# Changes to a nanobody against an archaeal VapC9 protein

The target is the VapC9 PIN-like domain-containing protein from Archaea.

Target sequence: MNVVLDANALMMPFEYRLNLDLEIKRVLGNVNILVPSCILGELERLSRKRWEAKAALQLAKKYEMIEVEKLGDNGVLEAAKKLNAYVVTNDRAFARILKKEGIKVISMKQNHLVIEND

Starting nanobody, numbered sequentially along the chain: EVQLVESGGGLVQPGGSLRLSCAASGRTSSITAVGWFRQAPGKGRELVASIAGGSDATYYPDSVEGRFTISRDNAKRMVYLQMNSLRAEDTAVYYCAAKVSRSSGDLADYWGQGTQVTVSS

Predicted starting complex, target first:
Amino acid sequence: MNVVLDANALMMPFEYRLNLDLEIKRVLGNVNILVPSCILGELERLSRKRWEAKAALQLAKKYEMIEVEKLGDNGVLEAAKKLNAYVVTNDRAFARILKKEGIKVISMKQNHLVIEND
Amino acid sequence: EVQLVESGGGLVQPGGSLRLSCAASGRTSSITAVGWFRQAPGKGRELVASIAGGSDATYYPDSVEGRFTISRDNAKRMVYLQMNSLRAEDTAVYYCAAKVSRSSGDLADYWGQGTQVTVSS
Repeated sequence: MNVVLDANALMMPFEYRLNLDLEIKRVLGNVNILVPSCILGELERLSRKRWEAKAALQLAKKYEMIEVEKLGDNGVLEAAKKLNAYVVTNDRAFARILKKEGIKVISMKQNHLVIEND
Repeated sequence: EVQLVESGGGLVQPGGSLRLSCAASGRTSSITAVGWFRQAPGKGRELVASIAGGSDATYYPDSVEGRFTISRDNAKRMVYLQMNSLRAEDTAVYYCAAKVSRSSGDLADYWGQGTQVTVSS
């Protein structure tokens, strides 16, 4: 079982009182956590302005990377389709796109991860 | 309504070690991240370590990675910065800083007074 993280998910441990690894394990159990290559570039850009993004970029290196051709949300979608993965995101517009594409979404509610639509 | 007080700064020889302490008080349960910043004369504040409030996630820039370690003792409401293999370029005022909410544009929500670290050559 695979989980794909976007940039906002990687910043959650530094913006909220949330342990990302423990929450993913709590909702999904034994999983592989992956970061799309486009997200590393996004975090580098954000890290020039925000220390959370600096920290998130270093955290992202802990996880396996998946190479994708597309950028931004489309890169995350590409990764999720390739891996048949859940996506962790708090972006409501992106979550709607993911669900329309048949991809399962995990979001944060009150410092805990929840599986959307269930 | 979070207060931060640093201690442990001082004069040390190159190659030496120091441990800085940051005592947090007030509404510390709202802290989402704690960071150590340093400011050398004529420079801006540089983040040198951070630790998430709800996990073990840490960050270090390349300039200090392998030499500095941030840690937390939740029972004592303390955050520590262990600095090893100190160099002259580590000379700076070191600040403890905390975030309590998501904020764009600001480095931190609360700052300590700073503690001087001097590495004599």

All structures and binding outcomes described here are computed rather than measured.

## Step 1: R102N

Binder R102, in CDR3, rests against target E15. Frankly, the R102N mutant looks like a step backward in predicted binding, and the starting design remains the current lead. The variant has no reliable pose, but asparagine may lack the reach and positive charge that suit a neighbouring glutamate.

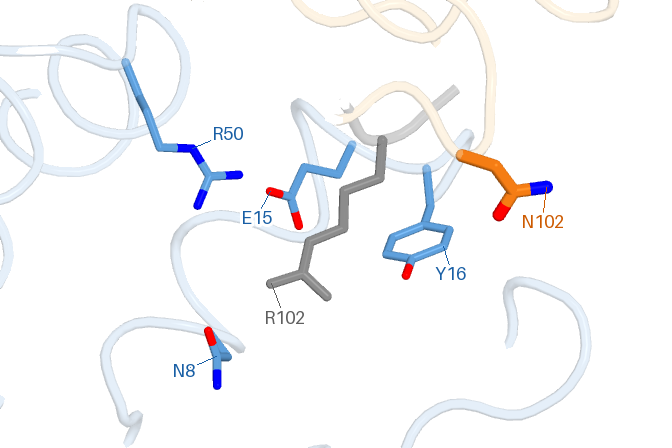
R102N near target E15, Y16 and R50, with the old side chain gray, the new one orange and target residues blue. The close-ups each come from a single predicted structure, whose polar contacts are dashed; the description keeps to bonds found in a majority of the models.

## Step 2: S29G and G54R

Binder S29 in CDR1 grazes target R17, while G54 in CDR2 skims the target loop at R17, L18 and N19. The variant's predicted grip loosens, and both changes are dropped. Its contacts are uncertain. An arginine at 54 could repel target R17, although the glycine at 29 may also contribute.

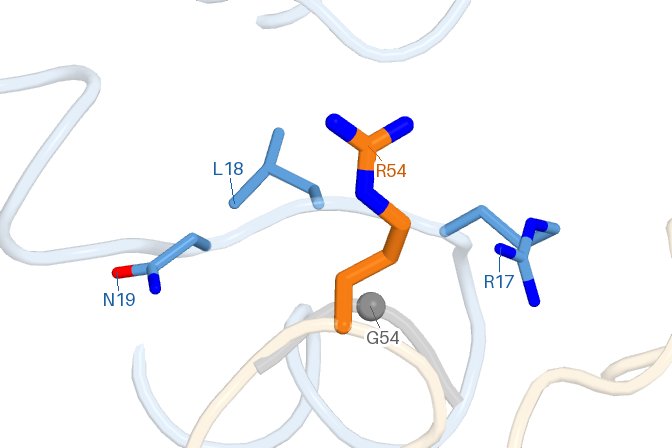
G54R beside target R17, L18 and N19.

## Step 3: A52Y and A97M

Binder A52 in CDR2 sits against target P13 and F14; A97 in CDR3 makes no lasting contact. The binder bearing both changes is predicted to stick far worse than the current lead. No dependable pose emerges. Tyrosine may overfill the space beside target F14, or methionine may disturb the base of CDR3.

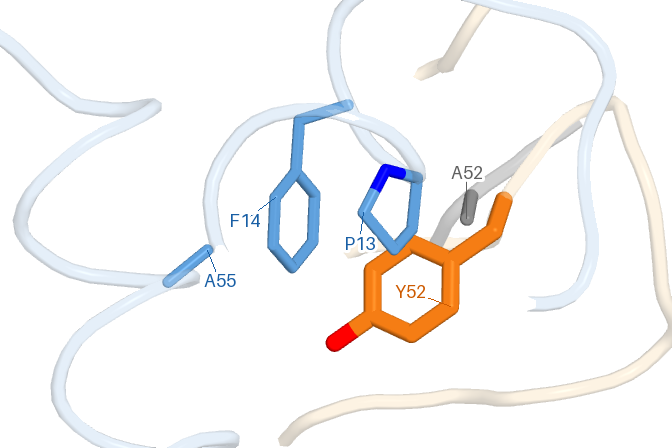
A52Y with target P13, F14 and A55.

## Step 4: A33F

Binder A33 in CDR1 touches two target aromatics, F14 and W51. It would seem that A33F leaves predicted affinity higher, and the variant becomes the current lead. F33 keeps both partners and also reaches target E52 and A55, while binder A52 loses contact with target P13. The ring probably fills a largely hydrophobic space that alanine's methyl group leaves open.

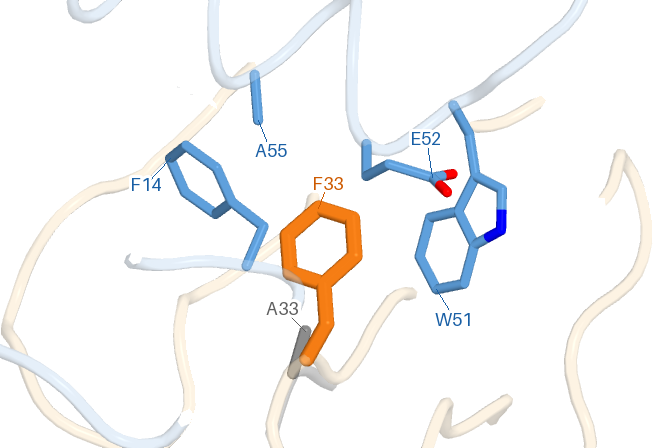
A33F among target F14, W51, E52 and A55.

## Step 5: S29R and S55L

Binder S29 lightly brushes target R17, and S55 in CDR2 lies against target N19. Relative to the current lead, the computed binding outcome is a large loss. The new contacts cannot be assigned. Arginine may bring like charges together near target R17, and leucine may suit the polar N19 less well than serine does.

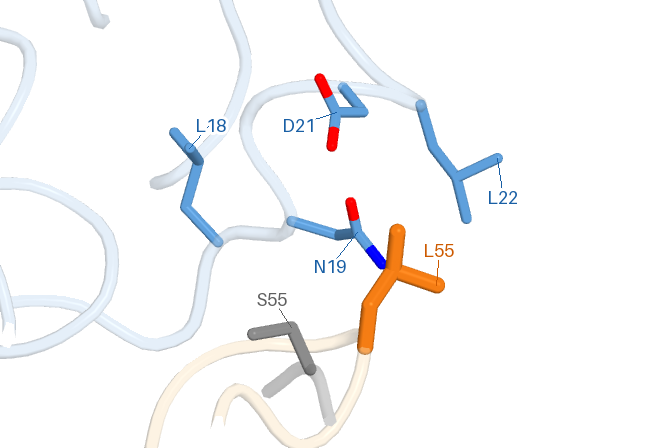
S55L laid onto the earlier design's pose, near target L18, N19, D21 and L22.

## Step 6: T58S and Y59N

In the binder's CDR2, T58 just reaches target Q58, whereas Y59 lies along a target helix at K54, A55 and Q58. The double mutant looks like a major setback in predicted binding. It has no trustworthy pose. Losing the broad tyrosine ring is a plausible cause, though its effect cannot be separated from that of T58S.

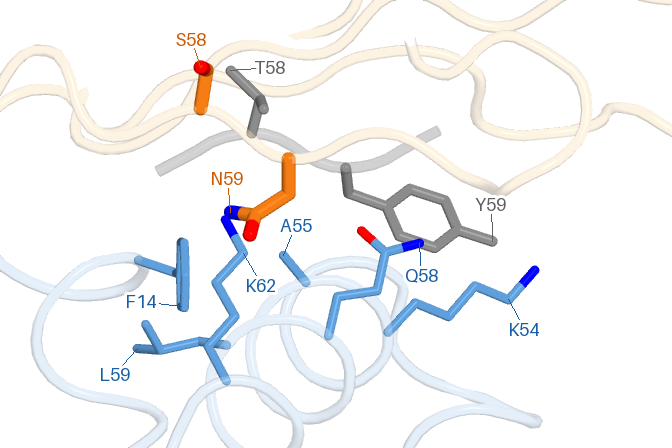
Y59N and T58S facing target K54, A55 and Q58.

## Step 7: Y59W and L107F

Binder Y59 covers target K54, A55 and Q58, and L107 in CDR3 has only marginal contact with target W51 in the current lead. The modelled grip of this variant loosens sharply. Its placement is unresolved, but both changes add bulk, and either ring could crowd the target helix.

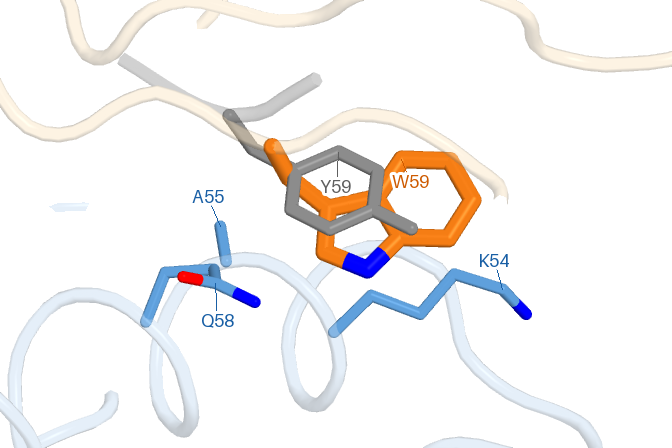
Y59W near target K54, A55 and Q58.

## Step 8: F33M and A52V

Binder F33 contacts target F14, W51, E52 and A55, and binder A52 also meets F14. The binder bearing F33M and A52V is expected to hold the target far less well than the current lead. No clear binding mode is found. Flexible methionine may substitute poorly for a flat ring, and branched valine may be too wide beside target F14.

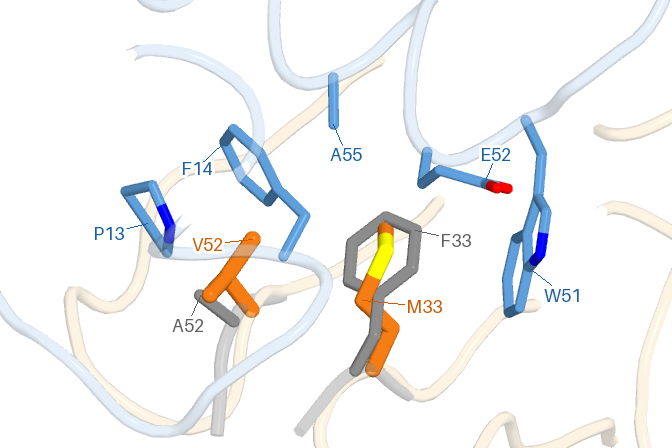
F33M and A52V with target P13, F14, W51, E52 and A55.

## Step 9: G53A and Y59T

Binder G53 in CDR2 makes a backbone hydrogen bond to target R17, and Y59 leans on target K54, A55 and Q58. The pair appears to leave predicted affinity much lower. A53 now only grazes R17, and T59 keeps A55 and Q58 but loses K54. Binder S50 and A57 also part from target W51 and F14, respectively. These scattered losses suggest that one or both changes shift how the binder sits.

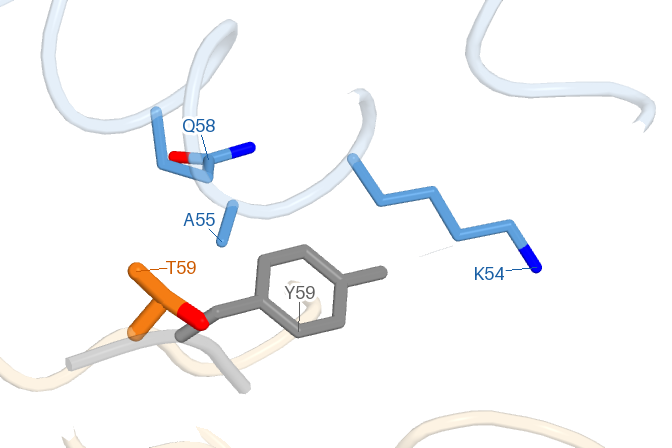
Y59T opposite target K54, A55 and Q58.

## Step 10: T32E and G35S

In CDR1, binder T32 hydrogen-bonds to the backbone of target F14 and nestles against E15 and Y16; binder G35 scarcely meets target W51. Against the current lead, the predicted result is a heavy loss of binding, with no settled pose. Glutamate could forfeit the hydrogen bond and repel target E15, while serine could intrude on the space for W51.

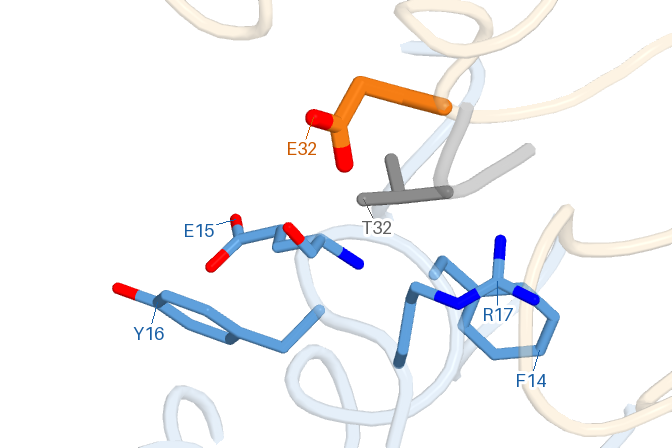
T32E beside target F14, E15, Y16 and R17.

## Step 11: F33S and S55Y

Binder F33 bridges target F14, W51, E52 and A55, and S55 adjoins target N19. In the prediction, this mutant looks like a long stride backward. Its interface cannot be placed with confidence. Serine presumably vacates the space that phenylalanine fills, and tyrosine may be too large beside the target loop.

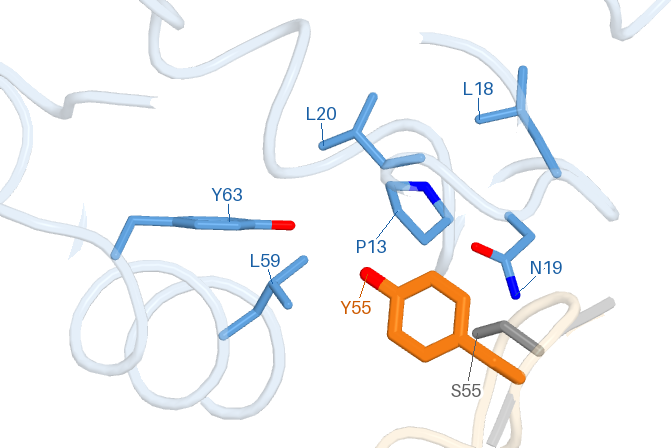
S55Y near target P13, L18, N19 and L20.

## Step 12: R102T and S104A

These binder CDR3 residues are peripheral in the current lead: R102 brushes target E15 and Y16, and S104 brushes target R50. The variant's computed grip slackens greatly, and no reliable pose remains. Such light contacts do not explain so large a loss, although arginine's attraction to target E15 may matter even at a distance.

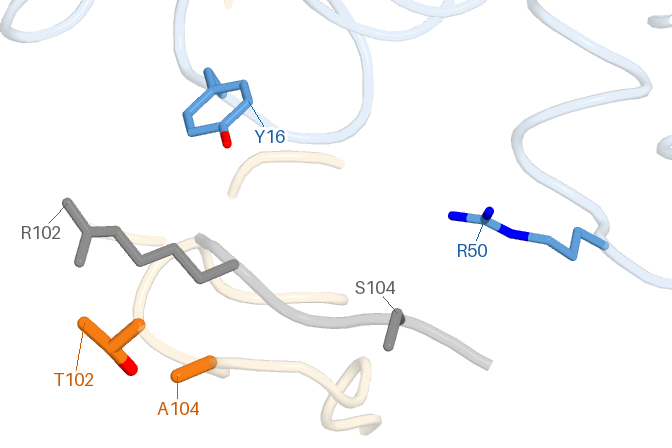
R102T and S104A laid onto the earlier design's pose, with target Y16 and R50.

## Step 13: Y59W

Binder Y59, which rests on target K54, A55 and Q58, is here changed alone. The binder bearing Y59W is predicted to stick far worse than the current lead. W59 touches the same residues, but neighbouring binder Y60 loses its backbone hydrogen bond to target Q58. The larger ring may push that backbone away from the helix. This change could by itself account for the loss in step 7.

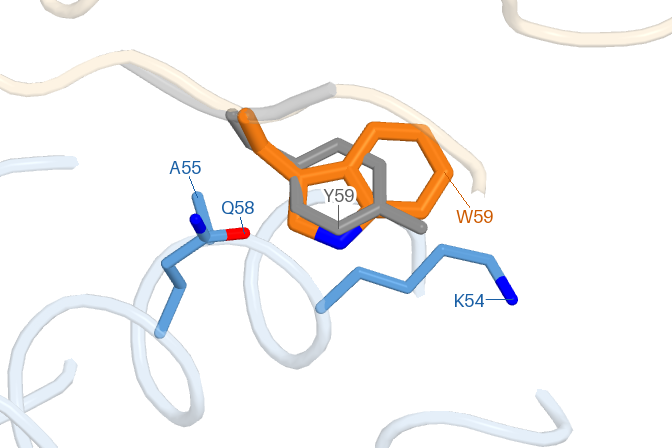
Y59W against target K54, A55 and Q58.

## Step 14: S50G and Y59S

Binder S50 in CDR2 abuts target W51, and Y59 spans target K54, A55 and Q58. It would seem that these changes leave modelled affinity far lower. The new contacts are undetermined, but both side chains shrink, which probably removes packing surface from the target helix.

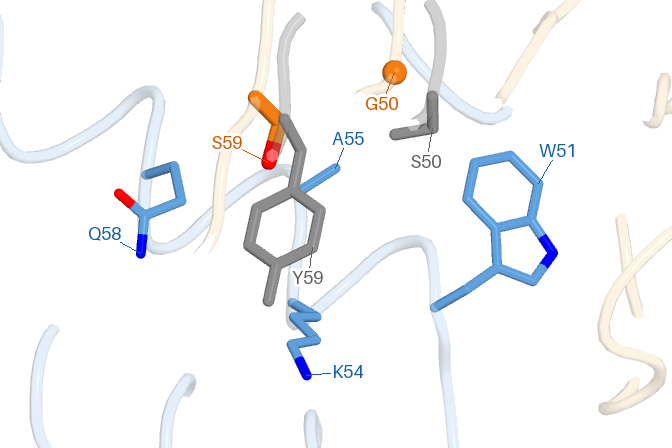
Y59S and S50G with target W51, K54, A55 and Q58.

## Step 15: I31W and Y59P

Binder I31 in CDR1 forms a backbone hydrogen bond to target R17, while Y59 lies across target K54, A55 and Q58. Compared with the current lead, the expected binding outcome is a large loss. No convincing pose is obtained. Proline removes the aromatic ring and may distort the binder strand, and a bulky tryptophan could unsettle the bond to R17.

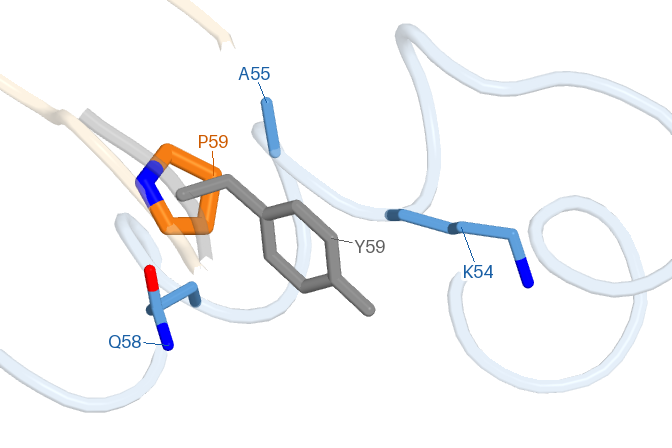
Y59P laid onto the earlier design's pose, near target K54, A55 and Q58.

## Step 16: T32K and S55R

Binder T32 hydrogen-bonds to the target F14 backbone and touches E15 and Y16; binder S55 meets target N19. This mutant looks much worse in predicted binding, and its position on the target is unclear. Both changes replace a compact hydroxyl side chain with a long, positive one, which may fit poorly or repel target R17.

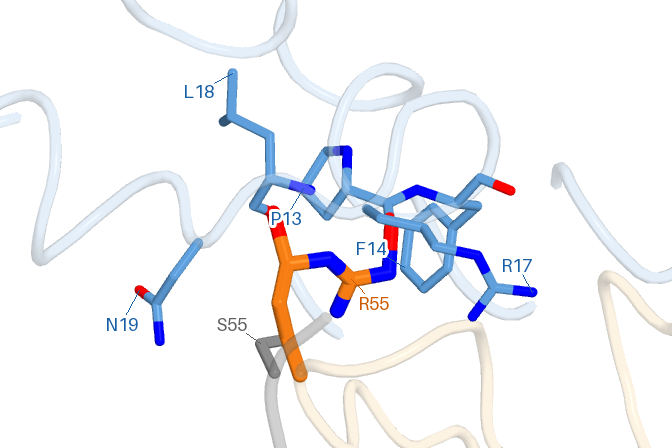
S55R near target R17, L18 and N19.

## Step 17: G54V and A108P

Binder G54 only skims target R17, L18 and N19, and A108 in CDR3 hardly reaches target W51. The variant's predicted grip tightens greatly, and it becomes the current lead. V54 now presses against R17 and L18, and P108 against W51, although binder G53 loses its backbone hydrogen bond to R17. Added nonpolar packing likely outweighs that loss, and proline may also stiffen CDR3. Neither change is tested alone, so the gain belongs to the pair.

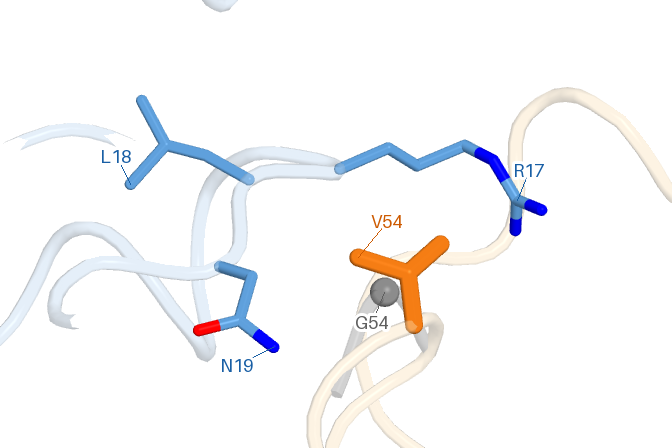
G54V beside target R17, L18 and N19.

## The design with A33F, G54V and A108P

The best design overall carries A33F, G54V and A108P. It is predicted to bind far better than the starting nanobody, and its interface is modelled with confidence.

Final sequence: EVQLVESGGGLVQPGGSLRLSCAASGRTSSITFVGWFRQAPGKGRELVASIAGVSDATYYPDSVEGRFTISRDNAKRMVYLQMNSLRAEDTAVYYCAAKVSRSSGDLPDYWGQGTQVTVSS

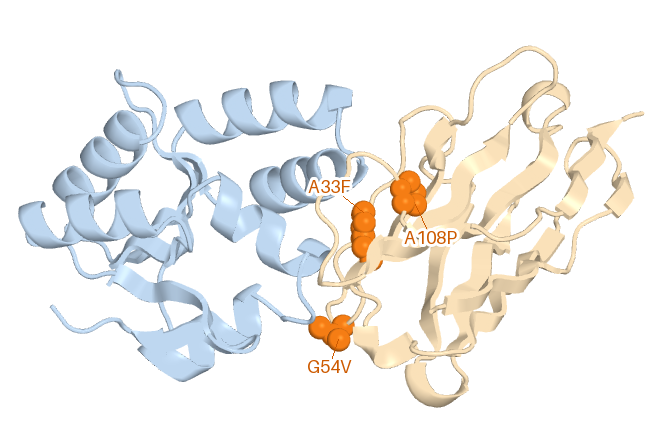
The whole final complex, with the target pale blue, the binder pale orange and the side chains that differ from the start as orange spheres.

## What this target wants from a binder

The predictions favor close, largely hydrophobic packing around target F14 and W51. A phenylalanine at binder position 33 reaches both. Binder F37, L47, S50 and P108 surround W51, while the small A52 and A57 meet F14. Binder K99 also lies against W51 and forms a salt bridge with target E52.

Along the target helix at K54, A55 and Q58, the predictions favor tyrosine at binder position 59, with the adjacent Y60 backbone hydrogen bond intact. Tryptophan there is costly by itself. Variants with asparagine, threonine, serine or proline also fare far worse, though each carries a second change.

Along target F14 to N19, the favored arrangement keeps the hydrogen bonds of binder I31 and T32, a small polar residue at 55, and a compact nonpolar valine at 54, tested together with proline at 108.

On the evidence of paired changes, the predictions discourage charged side chains at binder positions 29, 32, 54 and 55, extra bulk at 52 or 55, and loss of the ring at 33. They also favor keeping binder R102, whose replacement by asparagine alone weakens computed binding.